# Editing a Nanobody Against Pseudomonas TonB

The target is the TonB protein from the Gram-negative bacterium Pseudomonas; the sequence shown may be one domain of it.

Target sequence: MLAHLQKYKKYPPGAQRSGKEGMNRLRFVVDGEGNVLSYELEGRSGNADLDRATLEMIRKAQPLPKPPADLLKNGSVELVAPFVYNIDKRRR

Starting binder, a nanobody (VHH) numbered sequentially along its chain: QVQLQESGGGLVQAGGSLRLSCAASGNISRFYMMGWYRQAPGKEREFVAAILKNGYTDYADSVKGRFTISRDNAKNTVYLQMNSLKPEDTAVYYCASEDGRYWGQGTQVTVSS

Co-folded model of the target and the binder:
């Protein structure tokens, strides 16, 4: 799930060139087939471009890997995950 | 500032088990995600496991069913229980908080055949 989302997370070039860093938190609901039923930012990064990048990520990453069936409640699971945008720290 | 320190690595024979620990210098209950990554010589760092604040756990396919991530908020510690170890699990294992905002120094795991 989370590693899959990282493939679609893109650092906005303008924000990167300007040195803008931050962390947002996304709340999203996933059904048993990997469809995103809903998503919203639970916590914003303080930079609108970074926040839009996370929202674009969840839209483009569908379908997600299927959640384990035992974690579904009424056919879905709600997740809250952080997404960090840092300069020169993405591997260490 | 958060400091993370891994321990529990070592040499183990294939089929064996190890339990890695990651001690944090802060209250880990405030983190939305804690995770384990690994890097073998000559390879890029890869995801192993993560645990979210609500208890949701996620695993790389290569370790699913063999590794278990857990946390103890009272001890400010995250664990990786590694069972049925294989030589391909040989790597330096890193603890990370959030989406890799903070990293530990790593602990070596070597699995011999």
């Amino acid at each position: 799930m989370l590693a899959h989302l990282q493939k679609y997370k893109k650092y906005p070039p303008g924000a990167q060139r300007s040195g803008k860093e931050g962390m947002n938190r996304l709340r999203f609901v996933v059904d048993g087939e990997g469809n995103v039923l809903s998503y919203e930012l639970e916590g914003r990064s303080g930079n609108a471009d970074l926040d839009r990048a996370t929202l674009e990520m969840i839209r483009k990453a569908q379908p997600l890997p299927k959640p384990p069936a035992d974690l579904l409640k009424n056919g879905s699971v709600e997740l809250v995950a952080p997404f960090v945008y840092n300069i020169d720290k993405r591997r260490r | 500032q958060v400091q993370l320190q891994e321990s529990g690595g070592g040499l183990v024979q294939a089929g064996g088990s190890l339990r890695l620990s990651c001690a944090a210098s802060g209250n880990i209950s405030r983190f939305y995600m804690m995770g384990w990554y690994r890097q073998a010589p000559g390879k890029e760092r890869e995801f192993v496991a993560a645990i979210l604040k609500n208890g949701y756990t996620d695993y790389a396919d290569s370790v699913k069913g063999r590794f278990t991530i857990s946390r103890d908020n009272a001890k400010n510690t995250v664990y990786l229980q590694m069972n049925s170890l294989k030589p391909e699990d040989t790597a330096v294992y890193y603890c990370a908080s959030e989406d890799g905002r903070y990293w530990g120094q790593g602990t070596q795991v070597t699995v011999s055949s």

Every structure, contact and verdict below comes from computation, and no experiment stands behind any of them.

1. I'm worried that Y56M and D99F, made together on the starting design, might wreck binding. Should I be? Yes, binding is predicted to worsen by a wide margin, so the starting design remains the running best. In that design, the binder's Y56, in CDR2, packs against the target's L71 and L79. The binder's D99, in CDR3, forms a salt bridge with the target's K9, hydrogen-bonds to Q6 and to the backbone of V84, and touches F83 and V84. The variant's predicted pose is too uncertain to show what replaces these contacts. Phenylalanine has no charge to offer K9, which may matter, but the two edits can't be judged separately here.

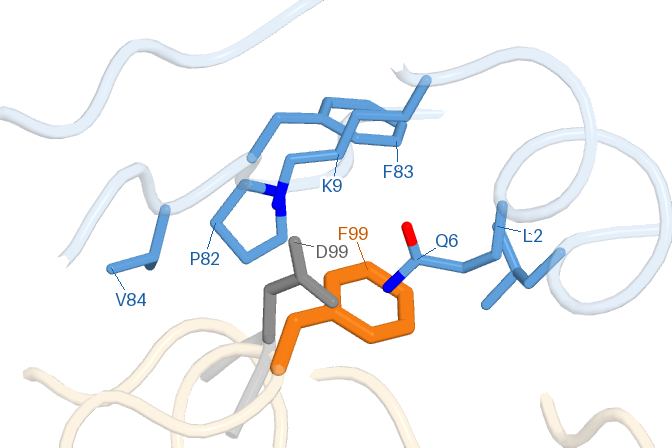
Close-up of D99F, with the old side chain in gray, the new one in orange and the target's residues, including Q6, K9, F83 and V84, in blue. In every panel, a dashed line is a polar contact in that particular model; the text counts only contacts that most of the models share.

2. Label the D58E variant as gain, loss, or neutral with respect to binding. Gain, according to the prediction, and E58 is carried forward in the new running best. The binder's D58 sits in CDR2, where its side chain hydrogen-bonds to the backbone of the target's M1 and L2 and packs on both. E58 keeps all of this and adds a hydrogen bond to the backbone of A3. Glutamate has the same charge as aspartate on a slightly longer side chain, and that extra length probably helps it reach the third residue. Nearby, the binder's Y56 now also touches L2, while its F47 lets go of A3.

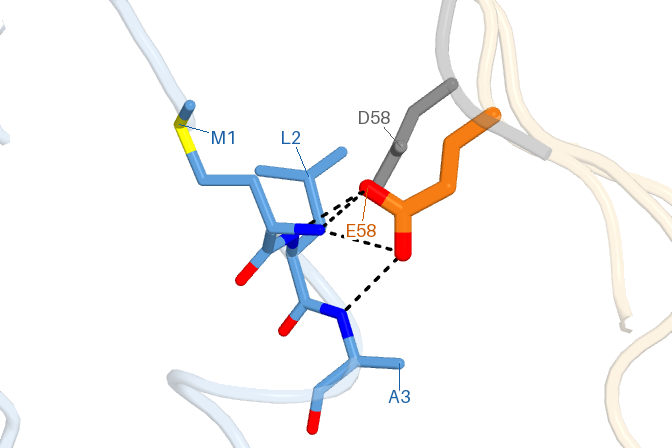
Close-up of D58E beside the target's M1, L2 and A3.

3. Is complex formation with the target favoured or disfavoured by Y56L plus D99G? Strongly disfavoured, the model predicts, and the running best stays as it was. The binder's Y56 was packing on the target's L2, L71 and L79, and its D99 was holding K9, Q6 and the backbone of V84 while also touching P82 and F83. No trustworthy pose emerges for the variant, so its new contacts can't be read. Leucine is greasy but lacks tyrosine's aromatic ring, and glycine has no side chain at all. Either change could plausibly be costly, and this pair doesn't say which one is.

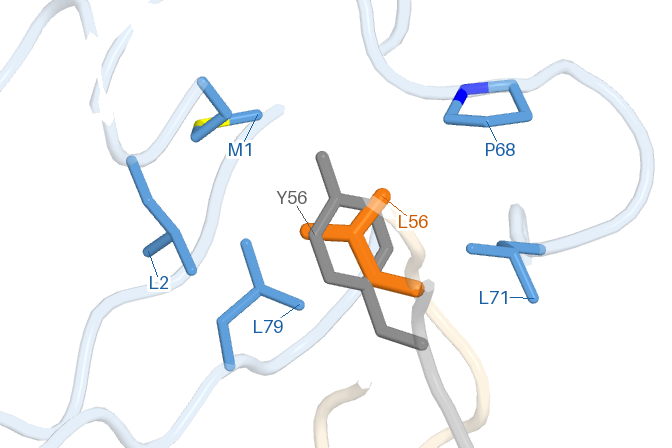
Close-up of Y56L beside the target's M1, L2, P68, L71 and L79.

4. I'm worried that L52I and E58Y together might wreck binding. Should I be? Yes, a large loss is predicted, and the running best is kept. Both residues are in the binder's CDR2. L52 packs on the target's L2 and L79, while E58 hydrogen-bonds to the backbone of M1, L2 and A3. The prediction doesn't settle on a pose for the variant. Tyrosine is bulkier than glutamate and carries no negative charge, so it is probably a poor stand-in at 58. Isoleucine's share of the damage remains unknown.

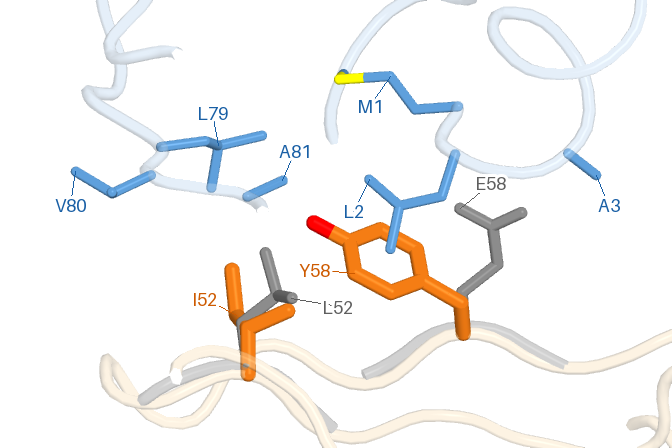
Close-up of L52I and E58Y beside the target's M1, L2, A3 and L79.

5. Label the variant carrying E58D and R101G as gain, loss, or neutral with respect to binding. Loss, and a large one by prediction, so E58 and R101 both stay. D58 in the binder's CDR2 shows the same contacts as E58 did, with hydrogen bonds to the backbone of the target's M1, L2 and A3. The binder's F47 even regains its touch on A3. At 101, in CDR3, the arginine had packed on the target's V84, and glycine makes no lasting contact. Losing that side chain may contribute, but the listed contacts look too similar to account for so large a drop.

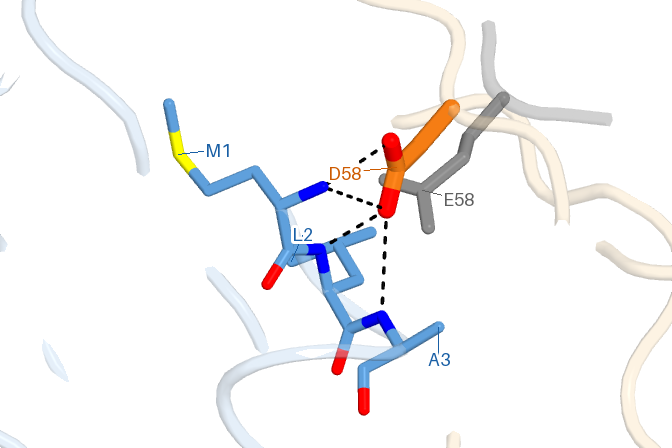
Close-up of E58D beside the target's M1, L2 and A3.

6. Is complex formation favoured or disfavoured by L52Y together with R101G? Disfavoured, and heavily so in the prediction; the running best doesn't change. The binder's L52 had been packing on the target's L2 and L79, and its R101 on V84. The variant's modelled pose is too unsure to reveal what the new residues do. Tyrosine is larger and more polar than leucine, which may suit this greasy spot less well. Since R101G is here again with a partner, its own effect is still unresolved.

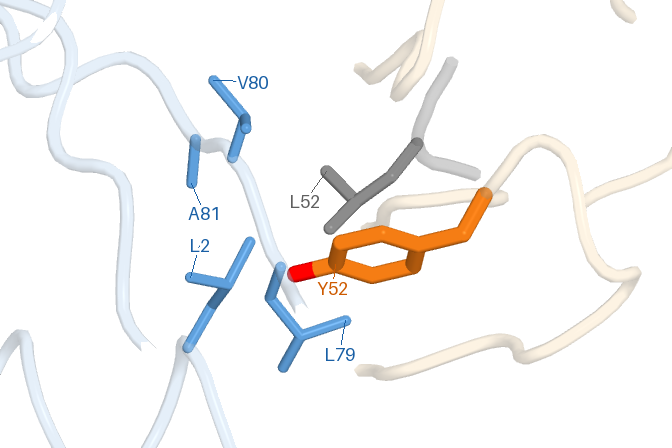
Close-up of L52Y beside the target's L2, L79, V80 and A81.

7. I'm worried D99Y might wreck binding. Should I be? Yes, binding is predicted to be far worse, and D99 stays in the running best. This time the edit stands alone. The binder's D99 had a salt bridge with the target's K9, hydrogen bonds to Q6 and to the backbone of V84, and packing on P82, F83 and V84. With tyrosine, no dependable pose is found. A likely reason is that a bulky, uncharged side chain can't replace aspartate's negative charge beside K9.

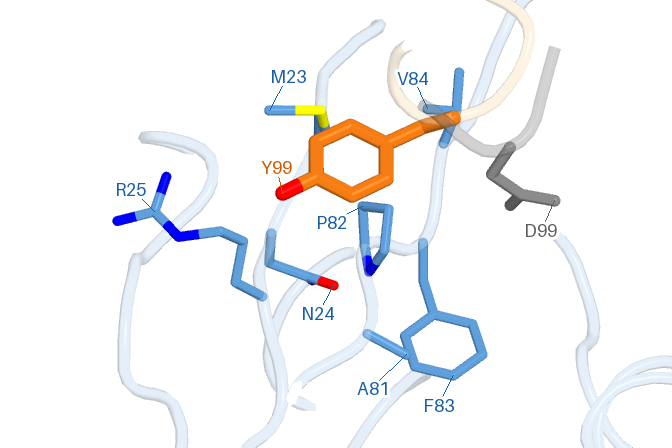
Close-up of D99Y beside the target's R25, P82, F83 and V84.

8. Label the D99F variant as gain, loss, or neutral with respect to binding. Loss, again predicted to be large, and the running best holds. Here the new contacts can be seen. F99 in the binder's CDR3 packs on the target's Q6 and P82, but the salt bridge with K9 is gone, along with the hydrogen bonds and the packing on F83 and V84. Phenylalanine is large and uncharged, so it probably gives up more than its ring earns back.

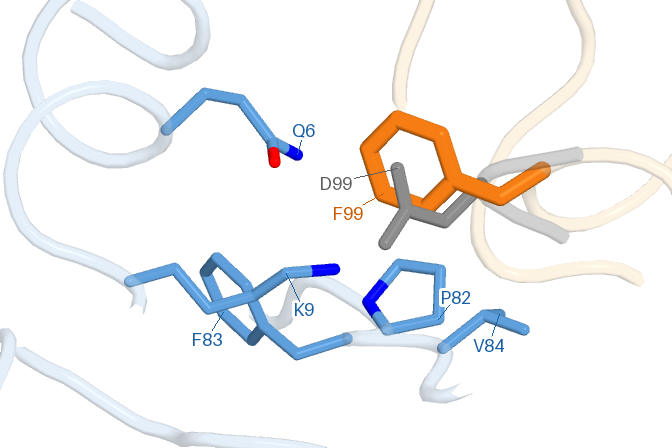
Close-up of D99F beside the target's Q6, K9, P82, F83 and V84.

9. Is complex formation with the target favoured or disfavoured by E58I? Strongly disfavoured, as modelled, so the running best keeps its glutamate. In the binder's CDR2, E58 hydrogen-bonds through its side chain to the backbone of the target's M1, L2 and A3. The variant yields no pose that can be relied on. Isoleucine's side chain is purely hydrocarbon and cannot form those hydrogen bonds, which offers a reasonable explanation for the drop.

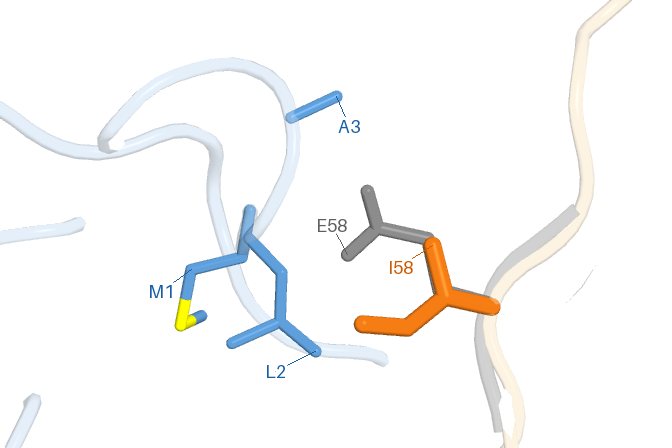
Close-up of E58I beside the target's M1, L2 and A3.

10. I'm worried G100P might wreck binding. Should I be? Yes, the prediction falls a long way, and the running best is unchanged. The binder's G100, in CDR3, has only a marginal contact with the target's N86, and P100 has no steady one. The visible losses are next door: the binder's D99 drops its hydrogen bond to Q6 and its salt bridge with K9. In CDR1, the binder's Y32 gains a hydrogen bond to the target's E42 but leaves P82. Proline is much more rigid than glycine, so it may be disturbing the loop that positions D99.

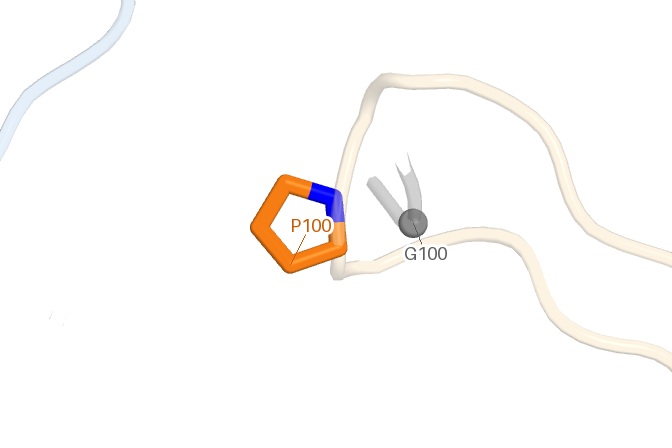
Close-up of G100P in the binder, where no target residue lies close enough to be drawn.

11. Label the Y56I variant as gain, loss, or neutral with respect to binding. Loss, with a large predicted drop, and Y56 remains in the running best. Here position 56 is tested by itself. The binder's tyrosine packs on the target's L2, L71 and L79, and the isoleucine variant has no pose clear enough to read. Both side chains can sit among greasy neighbours, but isoleucine is smaller and has no aromatic ring, so it probably covers less of this patch.

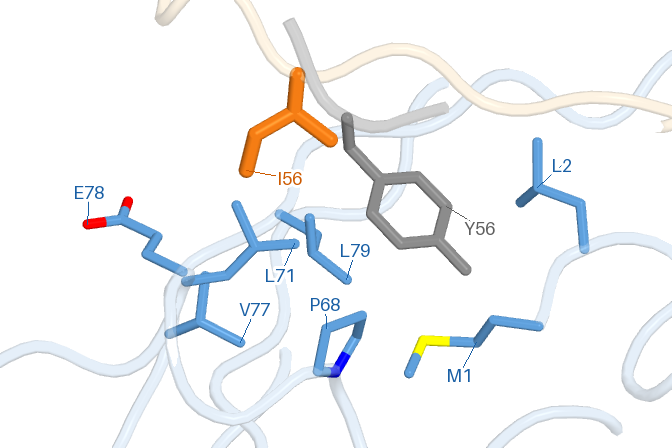
Close-up of Y56I beside the target's L2, P68, L71 and L79.

12. Is complex formation favoured or disfavoured by Y32D plus N54I? Favoured, in the model's view, and both edits are carried forward in the new running best. The binder's Y32, in CDR1, had packed on the target's R25, V80 and P82. D32 makes a salt bridge with R25 and still touches V80 and P82. In CDR2, the binder's N54 gives up a hydrogen bond to the backbone of the target's E78, and I54 packs on L79 instead. An acid facing an arginine, and a greasy side chain facing a leucine, both make chemical sense, though the gain can't be divided between them. The binder's Y56 also picks up P68.

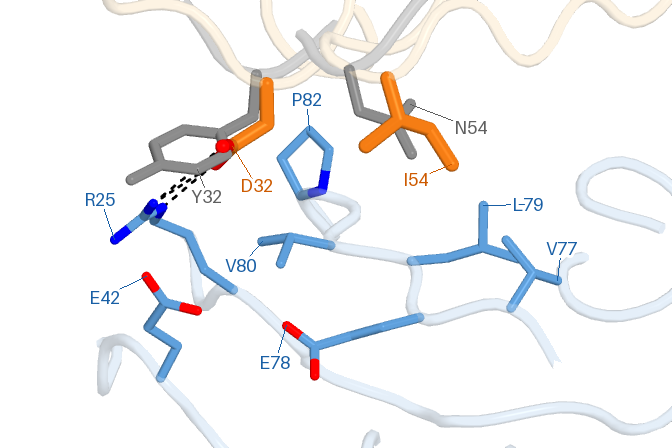
Close-up of Y32D and N54I beside the target's R25, E78, L79, V80 and P82.

13. I'm worried M33G might wreck binding. Should I be? Yes, a steep loss is predicted, and the running best keeps its methionine. The binder's M33 is in CDR1 and packs on the target's L2 and P82. No firm pose appears for the variant. Glycine has no side chain to put against those two residues, so the loss of greasy packing is the likeliest cause.

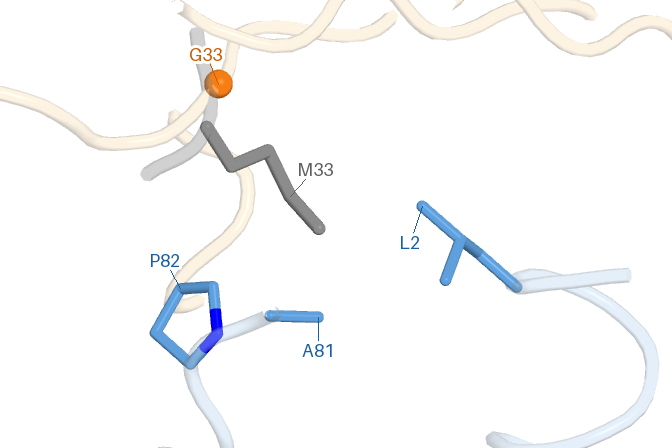
Close-up of M33G beside the target's L2, A81 and P82.

14. Label the variant carrying L52V and Y56H as gain, loss, or neutral with respect to binding. Loss, by a wide predicted margin, so the running best stands. In the binder's CDR2, L52 packs on the target's L2. Y56 now packs on M1, L2, P68, L71 and L79, and also hydrogen-bonds to the backbone of M1. The variant's pose can't be read with confidence. Histidine is smaller and more polar than tyrosine and may serve this greasy patch less well, but valine's part in the result can't be separated out.

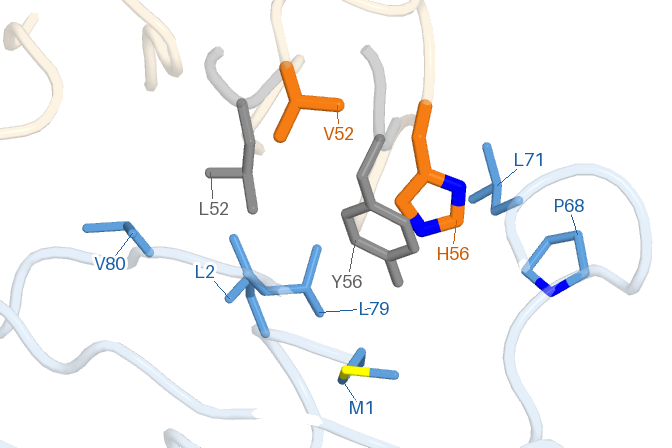
Close-up of L52V and Y56H beside the target's M1, L2, P68, L71 and L79.

15. Is complex formation with the target favoured or disfavoured by E58D? Disfavoured, with a large predicted loss, and E58 stays in the running best. This is the lone test of the step back to aspartate. D58 in the binder's CDR2 still hydrogen-bonds to the backbone of the target's M1, L2 and A3 and packs on the first two. The binder's F47 gains A3, while its M33 loses L2. Aspartate is the shorter acid, yet these small shifts don't really explain the size of the fall.

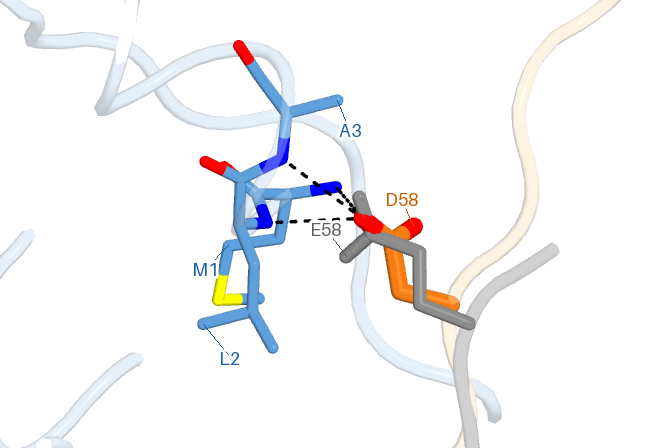
Close-up of E58D beside the target's M1, L2 and A3.

16. I'm worried that D32V and E58I together might wreck binding. Should I be? Yes, binding is predicted to be much worse, and the running best is retained. The binder's D32, in CDR1, was in a salt bridge with the target's R25, and its E58, in CDR2, was hydrogen-bonded to the backbone of M1, L2 and A3. No convincing pose comes out for the variant. Both edits swap an acid for an uncharged, greasy side chain, which probably forfeits these polar contacts. E58I was costly alone, so the price of D32V stays unclear.

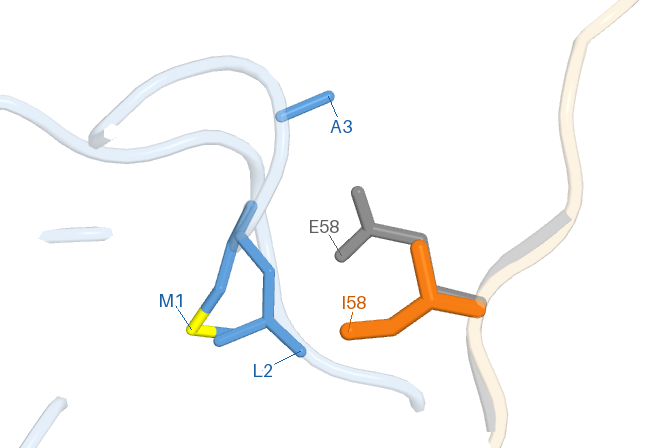
Close-up of E58I beside the target's M1, L2 and A3.

17. Label the variant carrying I54M and D99G as gain, loss, or neutral with respect to binding. Gain, the prediction says, and both edits enter the new running best. In the binder's CDR2, I54 touched only the target's L79, while M54 packs on both L71 and L79, perhaps because methionine is longer. In CDR3, D99 gives up its salt bridge with K9 and its hydrogen bonds, and G99 just grazes P82 and V84. Meanwhile the binder's R30 gains a salt bridge with the target's E42. The contacts don't show how much each edit contributes, only that this combination can do without D99.

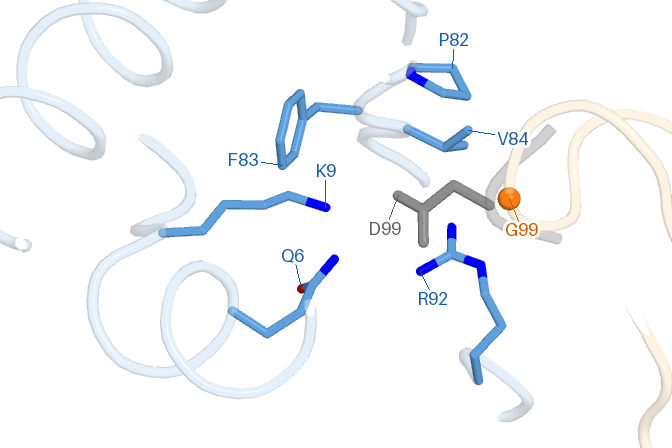
Close-up of D99G beside the target's Q6, K9, P82, F83 and V84.

18. Is complex formation favoured or disfavoured by L52P plus G99K? Disfavoured, to a large degree by prediction, and the running best is untouched. The binder's L52 had packed on the target's L2 and L79, while its G99 made only slight contact with P82 and V84. The variant's pose is too doubtful to interpret. Lysine would bring a positive charge to a region that includes the target's K9, and proline is a rigid replacement for leucine. Either might hurt, and the pair leaves the question open.

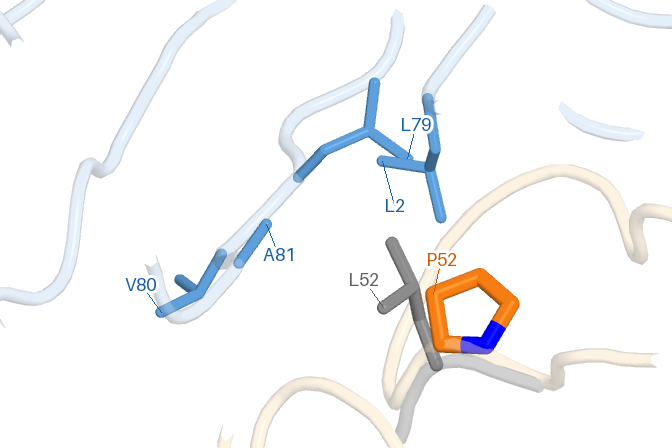
Close-up of L52P beside the target's L2, L79, V80 and A81.

19. I'm worried L52F might wreck binding. Should I be? Yes, a large drop is predicted, so the running best stays put. F52 in the binder's CDR2 keeps leucine's packing on the target's L2 and L79 and adds V80 and A81. However, the binder's R30, in CDR1, loses its packing on R25 and its salt bridge with E42. Phenylalanine is bulkier than leucine, and making room for it may be what costs the R30 contacts.

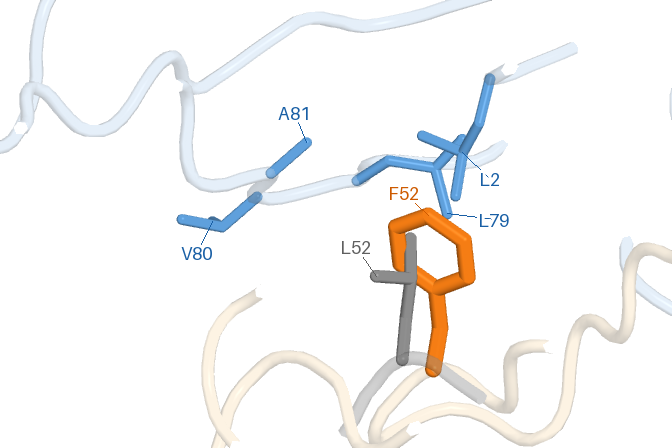
Close-up of L52F beside the target's L2, L79, V80 and A81.

The best design overall is the variant from paragraph 17. It differs from the start by Y32D, N54M, D58E and D99G, and is predicted to bind far better than the start.

Final binder sequence: QVQLQESGGGLVQAGGSLRLSCAASGNISRFDMMGWYRQAPGKEREFVAAILKMGYTEYADSVKGRFTISRDNAKNTVYLQMNSLKPEDTAVYYCASEGGRYWGQGTQVTVSS

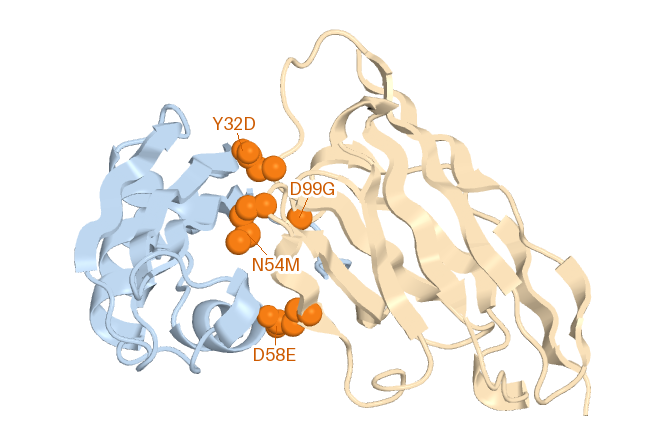
The whole final complex, with the target in pale blue, the binder in pale orange and the side chains that differ from the start shown as orange spheres.

What does this target want from a binder? The predictions favor a greasy CDR2 surface against the target's L2, L71 and L79. At 52, leucine is best kept: phenylalanine fails alone despite extra packing, and isoleucine, tyrosine, valine and proline all fail in company. At 56, the predictions favor tyrosine, since isoleucine fails alone and methionine, leucine and histidine fail in pairs. At 54, a greasy side chain looks welcome, with methionine the latest choice, though both changes there came with partners. M33 in CDR1 should keep its side chain.

Acids matter too. At 58, glutamate is favored for its hydrogen bonds to the backbone of the target's M1, L2 and A3; isoleucine and even aspartate cost a lot alone. At 32, aspartate suits the target's R25, although that edit was never isolated. The binder's R30 and E98 also form salt bridges, with the target's E42 and R25 respectively, but neither was varied.

In CDR3, avoid a large aromatic at 99. Glycine is accepted there alongside M54, while lysine is unresolved. Keep G100 rather than proline, and be cautious about trimming R101, which has only been removed together with other edits.